Designing an antibody Fv against a bacterial Trm112 family protein

Our target is a small bacterial protein of the Trm112 family.

Target sequence: MALQPWFAQLLVCPESKKPLIYFRDENFLFCPDSKLKYRIEDDIPVLLVDEAERLSDERVAELLAAAREQGLVS

Starting Fv: VH: EVQLLESGGGLVQPGGSLRLSCAASGFTFRRYIMSWVRQAPGKGLEWVSAIISGGGSTYYADSVKGRFTISRDNSKNTLYLQMNSLRAEDTAVYYCARVLKANLGSFDLWGRGTLVTVSS VL: QSVLTQPPSVSAAPGQKVTISCSGSSSKSKDALISWYQQLPGTAPKLLIYDNNKRPSGIPDRFSGSKSGTSATLGITGLQTGDEADYYCGTFDISLRVVVFGGGTKLTVL

Structure prediction before any mutation:
């Protein structure tokens, strides 16, 4: 089940303390600043740095481009 | 057995401080959003605070902002509430509660509570 | 600020049905999700209903919930003397970003 948009807007990255970008269709949370991807498991956001996927700079650029295309960022 | 057990309640003077603990067992504590809910004697339920699984996001009722601090130690499966500048109106049973998935208004597991009395 | 209003008390005989209402500014959003709790005397609250109408495992189907517009309702059928308790509704108020509870309803089974 996808997160409610208002709830996703409350979430911050535990490492950077910056807002997270929620990719609803793929159902994950992304922090461009820390280069971390957080999964959602059983409808619970797993906001744990040690369980997050650390992303390459190339992957971060791809996700930022996707976020702009989807209107998730300005 | 899935359970929450609060401790640290007691009698304290106005302006004093108290730290509550909540020991969790039987579930993957570090994955859950946790909350404190209180109930003054003879009164209804009042939400106090919540903390996201990683501890990066915390939320407070207006009545406790600036005085109470919620925290967690995921390695000890323990939730905390640091209460400073206590007032008579903070007198209540304090419940540790687990948030149902990402539904911030739903609490599917409750402890038995710990009584905090703020009195001269 | 925003509150959820419940009747202070309701009563009915064993075997009958009762409903408890919950409404207020915190339930007005179409995205608001109402939970219901039972609190037996001297005990912690217990979740009866979440997401307006869903029952956790172990809650019998004689407990039901619904939400129509800005008003939510808890229904209890086949009343038993053991149902005598305080009942609370609760929700996350999206605009205020806080959790709120109704004032509670004392159910008396006569």
């Amino acid at each position: 089940m996808a997160l409610q948009p208002w709830f996703a807007q409350l979430l911050v990255c535990p490492e950077s303390k910056k807002p997270l970008i929620y990719f609803r269709d793929e159902n994950f949370l992304f922090c461009p600043d820390s280069k971390l991807k957080y999964r959602i498991e059983d409808d619970i956001p797993v906001l744990l740095v040690d369980e997050a996927e650390r992303l390459s700079d190339e992957r971060v650029a791809e996700l930022l481009a996707a976020a702009r295309e989807q209107g998730l960022v300005s | 057995e899935v359970q929450l057990l609060e401790s640290g309640g007691g009698l304290v003077q106005p302006g004093g401080s108290l730290r509550l603990s909540c020991a969790a067992s039987g579930f993957t504590f570090r994955r859950y959003i946790m909350s404190w809910v209180r109930q003054a004697p003879g009164k209804g339920l009042e939400w106090v605070s919540a903390i996201i699984s990683g501890g990066g996001s915390t939320y407070y009722a207006d009545s406790v902002k600036g005085r109470f601090t919620i925290s967690r130690d995921n390695s000890k499966n323990t939730l905390y509430l640091q209460m400073n500048s206590l007032r008579a109106e903070d007198t209540a049973v304090y419940y540790c509660a687990r948030v149902l998935k990402a539904n911030l208004g739903s609490f599917d597991l409750w402890g038995r509570g710990t009584l905090v009395t703020v009195s001269s | 600020q925003s509150v959820l209003t419940q009747p202070p008390s309701v009563s009915a005989a064993p075997g009958q049905k009762v409903t408890i209402s919950c409404s207020g500014s915190s339930s007005k959003s179409k995205d608001a999700l109402i939970s219901w709790y039972q609190q037996l005397p001297g005990t912690a609250p217990k979740l009866l209903i979440y997401d307006n109408n869903k029952r956790p495992s172990g809650i019998p189907d004689r407990f039901s919930g619904s939400k129509s517009g800005t008003s939510a309702t808890l229904g209890i059928t086949g009343l038993q003397t053991g149902d005598e308790a305080d009942y609370y509704c609760g929700t996350f108020d999206i605009s205020l970003r806080v959790v709120v509870f109704g004032g509670g309803t004392k159910l008396t089974v006569l």

The site combines a greasy helical face, W6, F7 and L10, with loops spanning L11 to K17 and R39 to L48, and nearby E51. Binder residues always carry HC or LC, for heavy or light chain, numbered sequentially along each; unlabelled residues are the target's. All structures and binding changes here are computational predictions, not observations. Each variant is compared with the best so far, the working design.

1. There is reason to expect that HC G to V at position 56, with HC N to D at position 103, makes binding neither stronger nor weaker. The valine settles against P14 and K17, and the aspartate reaches W6. Contacts with F7, I44 and V46 fade elsewhere, perhaps cancelling the gain. We keep the starting design.

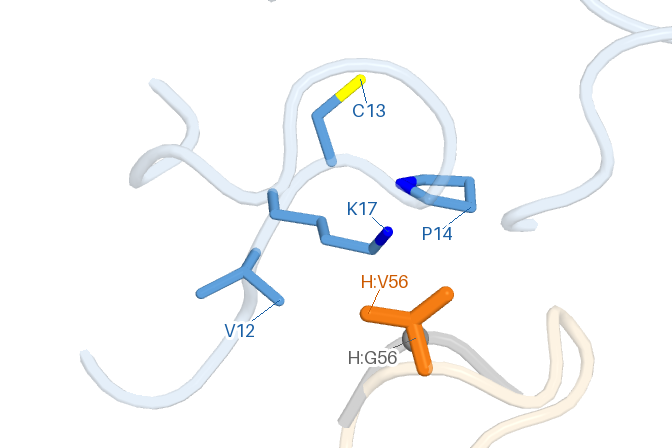
HC G to V at position 56 near V12, P14 and K17, with the old side chain gray, the new orange and target residues blue. Dashes in these pictures mark polar contacts in a single prediction; the description keeps to bonds found in a majority of the models.

2. Introducing HC A to S at position 102 preserves predicted affinity. Serine retains the F7 contact and hydrogen-bonds to the D43 backbone, which may only repay the cost of taking its hydroxyl out of water. Alanine stays.

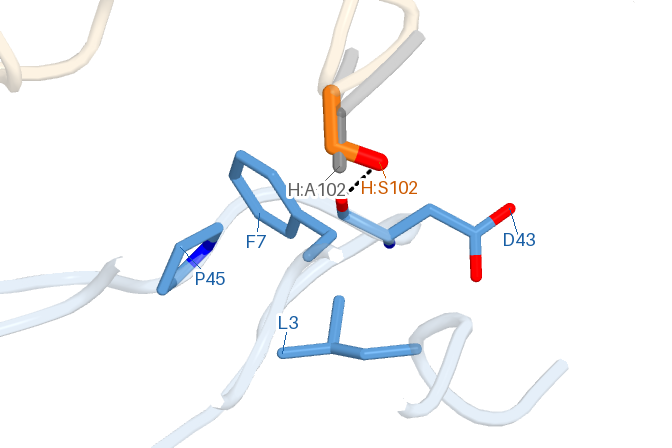
HC A to S at position 102, with F7, D43 and P45.

3. The variant with HC S to I at position 57 and HC L to I at position 104 is predicted to engage about as strongly as the working design. HC I57 trades a hydrogen bond to the V12 backbone for packing against L11 and V12, while HC I104 adds W6 to F7. However, HC I52 loses L11 and HC Y59 stops packing against L10. Neither substitution is kept.

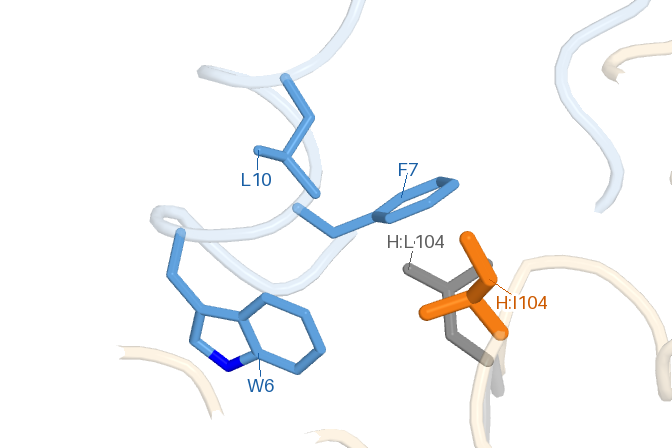
HC L to I at position 104, with W6, F7 and L10.

4. Next we model HC L to A at position 104 with LC I to M at position 94, and the pair appears to impair binding. Both still touch their aromatic partners, F7 and W6 respectively, but alanine offers less surface and neighbouring HC A102 loses F7. Thinner coverage of that ring may explain why we drop the pair.

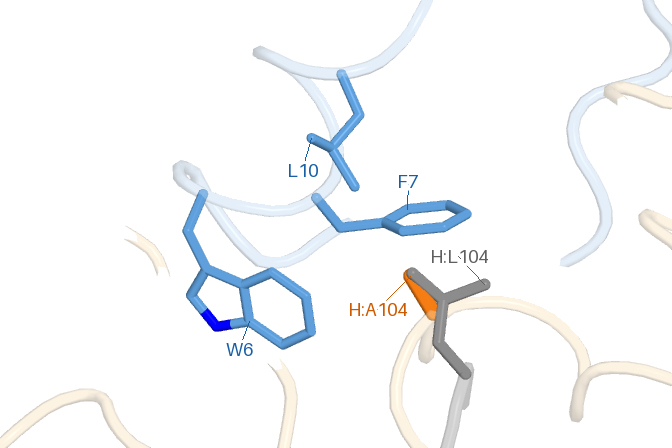
HC L to A at position 104, with W6, F7 and L10.

5. LC F to G at position 92, with LC I to L at position 94, produces looser predicted binding. LC L94 maintains contact with W6, but glycine, replacing a ring that lay against W6 and L10, only grazes W6. New HC hydrogen bonds to Q4 and D43 apparently cannot compensate, and we discard both substitutions.

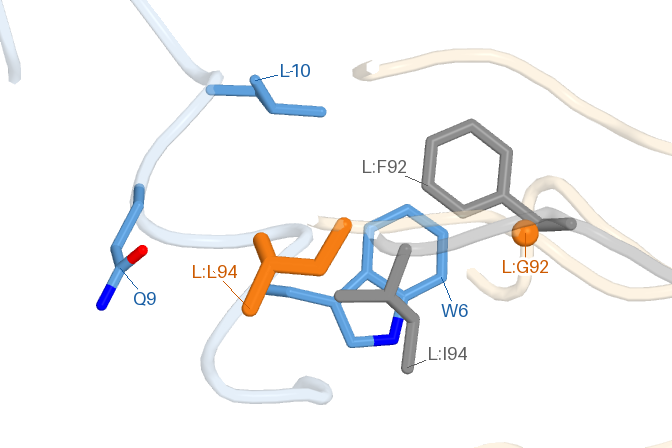
LC F to G at position 92 and I to L at position 94, with W6, Q9 and L10.

6. We can expect HC S to R at position 53, with HC A to L at position 102, to weaken binding. Where serine hardly touched, arginine packs against I44 and V46 and hydrogen-bonds to the backbone of P45 and V46. Leucine adds I44 and P45 to F7. Yet HC R31, HC Y32 and HC I33 all lose packing, suggesting that the added bulk displaces their loop. Neither is retained.

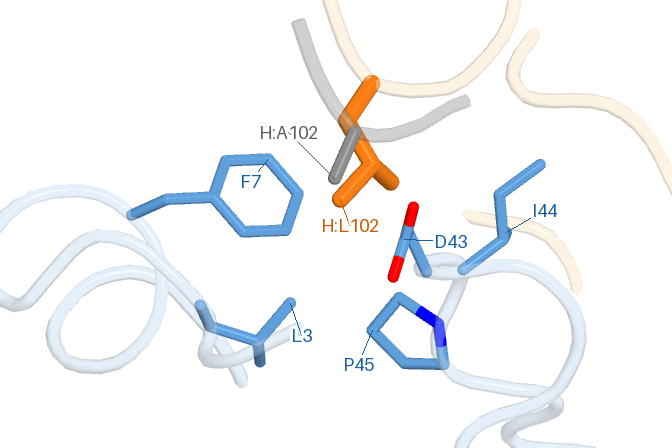
HC A to L at position 102, with F7, D43, I44 and P45.

7. Introducing HC S to A at position 53 leaves predicted affinity about the same. Both small side chains merely brush L47 and L48, so the hydroxyl seems to contribute little here. Serine stays.

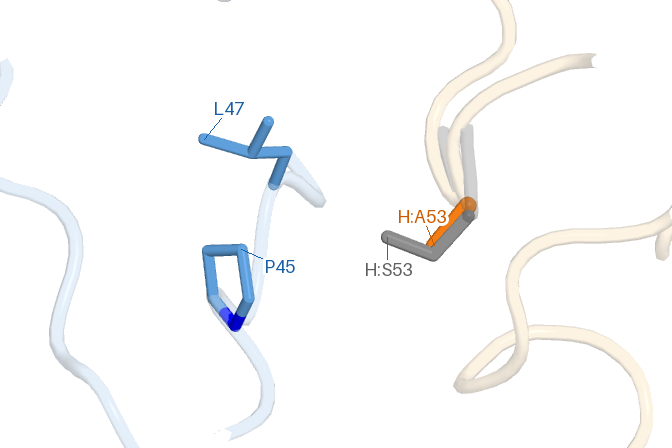
HC S to A at position 53, with P45 and L47.

8. The variant with HC I to F at position 52 and HC S to M at position 57 is predicted to engage more strongly. Phenylalanine keeps L11 and exchanges L47 for the ring of F7. Methionine replaces serine's hydrogen bond with packing against L11 and V12. Burying this greasy surface plausibly outweighs lost hydrogen bonds to L10, V12 and L47, although we cannot divide the credit. This becomes the working design.

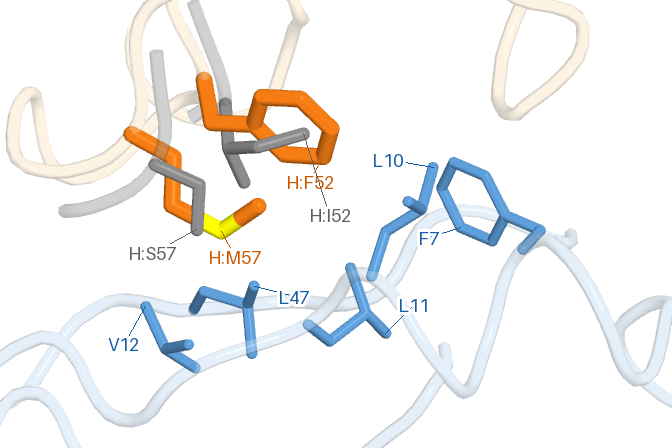
HC I to F at position 52 and S to M at position 57, with F7, L10, L11, V12 and L47.

9. Here we model HC R to F at position 31 with HC L to V at position 104, and binding appears to suffer. Arginine formed salt bridges with E41 and E51, though close to the like-charged R39. Phenylalanine instead lies against E41, I44 and V46, while HC R30 loses its salt bridge to D50. Valine adds W6 to F7. Either substitution could be responsible, and neither is kept.

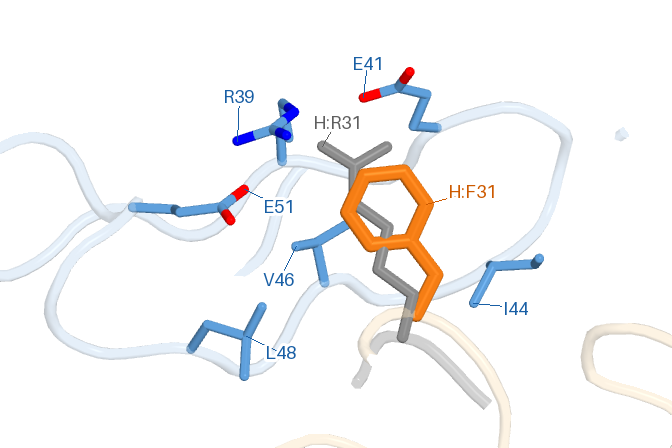
HC R to F at position 31, with R39, E41, I44, V46 and E51.

10. HC R to I at position 31 produces tighter predicted binding, and we carry it forward. Isoleucine gives up the same salt bridges and touches the same residues as phenylalanine did, while HC S53 gains a hydrogen bond to the L47 backbone. Nonpolar packing seems worth more here than charge pairing beside R39. The previous setback may therefore reflect the ring's shape or the shorter HC V104.

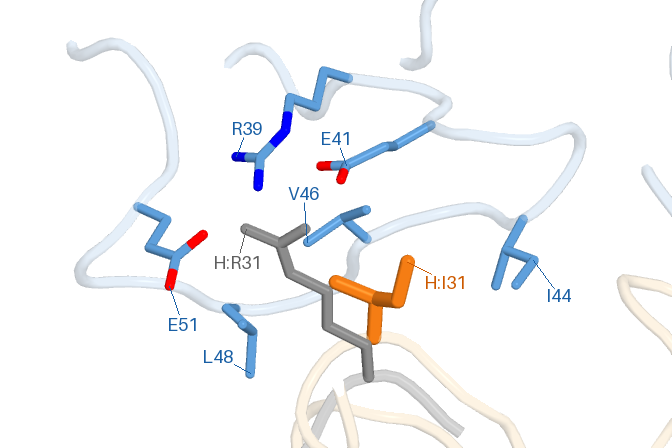
HC R to I at position 31, with R39, E41, I44, V46 and E51.

11. There is reason to expect that HC Y to F at position 59, with LC F to M at position 92, leaves binding much as it was. Either ring at HC 59 only skims L10. LC M92 holds W6 but releases L10, which HC M57 picks up, perhaps evening things out. The working design stands.

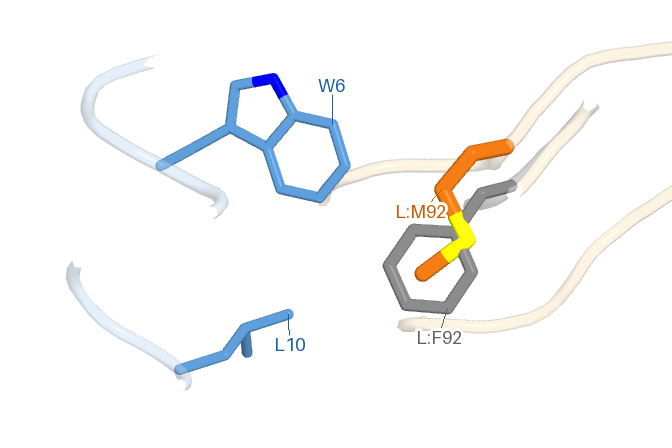
LC F to M at position 92, with W6 and L10.

12. Introducing HC F to Y at position 52 and HC M to R at position 57 lowers predicted affinity sharply. Tyrosine retains F7 and L11. Arginine keeps V12 and hydrogen-bonds to the L10 backbone, but loses L11. Placing a hydroxyl and a charge against this greasy patch is probably costly, and we drop both.

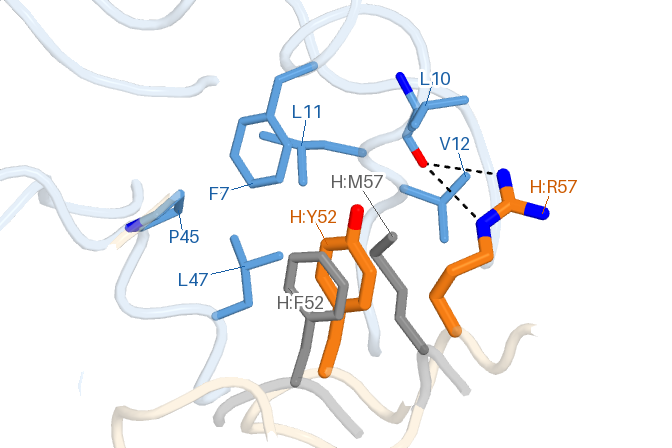
HC F to Y at position 52 and M to R at position 57, with F7, L10, L11 and V12.

13. The variant with HC G to P at position 54 and HC G to L at position 56 is predicted to engage more strongly. Proline cannot donate a backbone hydrogen bond, and glycine's link to L47 gives way to packing against P14, L47 and L48. Leucine reaches V12 and K17 from a position that had no lasting contact. Replacing glycines may also stiffen the loop. Both join the working design.

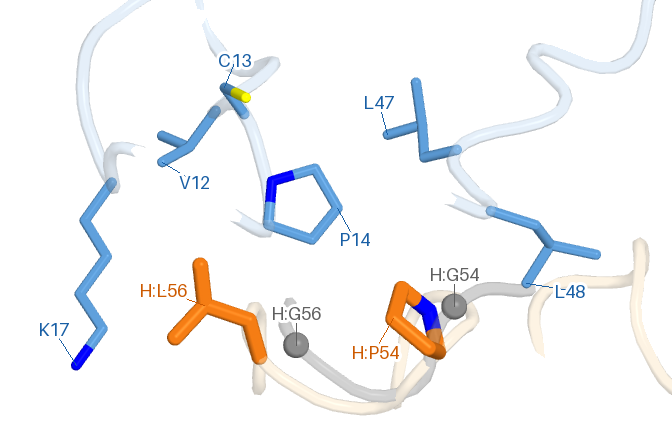
HC G to P at position 54 and G to L at position 56, with V12, P14, K17, L47 and L48.

14. Now we model HC M to R at position 57 alone, and it appears to impair binding. Methionine's packing against L10, L11 and V12 disappears, leaving a hydrogen bond to the L10 backbone. This suggests arginine contributed to the decline in variant 12. Methionine stays.

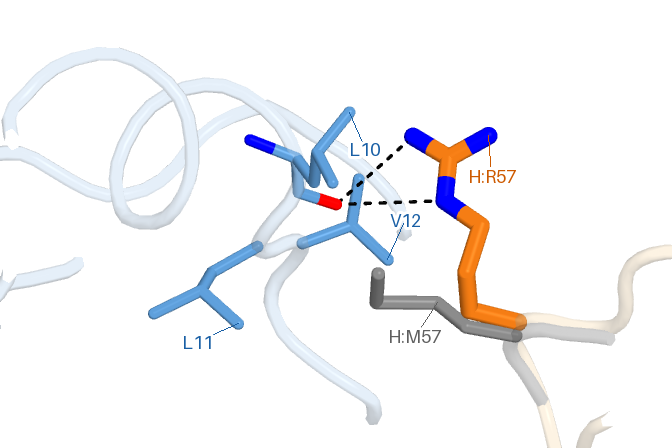
HC M to R at position 57, with L10, L11 and V12.

15. HC L to I at position 56 produces roughly equivalent predicted binding. Isoleucine keeps K17 and trades V12 for P14, so either shape seems acceptable. We retain leucine.

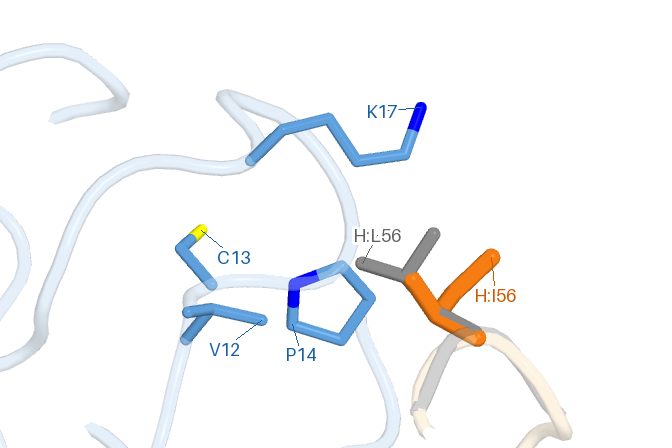
HC L to I at position 56, with V12, P14 and K17.

The best design is variant 13, which carries HC I31, HC F52, HC P54, HC L56 and HC M57. It is predicted to bind far better than the start, with a confidently modelled interface.

Final Fv: VH: EVQLLESGGGLVQPGGSLRLSCAASGFTFRIYIMSWVRQAPGKGLEWVSAIFSPGLMTYYADSVKGRFTISRDNSKNTLYLQMNSLRAEDTAVYYCARVLKANLGSFDLWGRGTLVTVSS VL: QSVLTQPPSVSAAPGQKVTISCSGSSSKSKDALISWYQQLPGTAPKLLIYDNNKRPSGIPDRFSGSKSGTSATLGITGLQTGDEADYYCGTFDISLRVVVFGGGTKLTVL

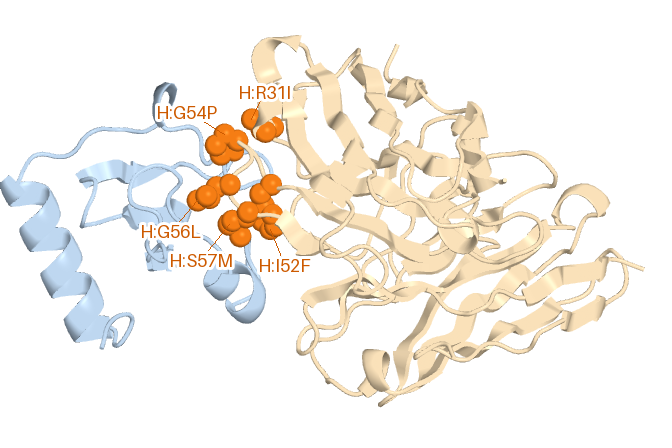
The final complex, with the target pale blue, the binder pale orange and side chains that differ from the start as orange spheres.

So what does this target want? The predictions favor broad nonpolar coverage: isoleucine at HC 31 against I44 and V46, phenylalanine at HC 52 against F7 and L11, and methionine at HC 57 across L10 to V12. They favor proline at HC 54 with leucine or isoleucine at HC 56, covering the surface around P14. HC L104, LC F92 and LC I94 cover the aromatic helical face, while HC R30 and HC K101 keep salt bridges to E51 and D43.

The predictions disfavor arginine at HC 57. From paired substitutions, and so less certainly, they also disfavor tyrosine at HC 52, bulk at HC 53 and HC 102, and small residues at HC 104 or LC 92. Extra contacts alone do not guarantee a predicted gain, especially when neighbouring residues lose theirs.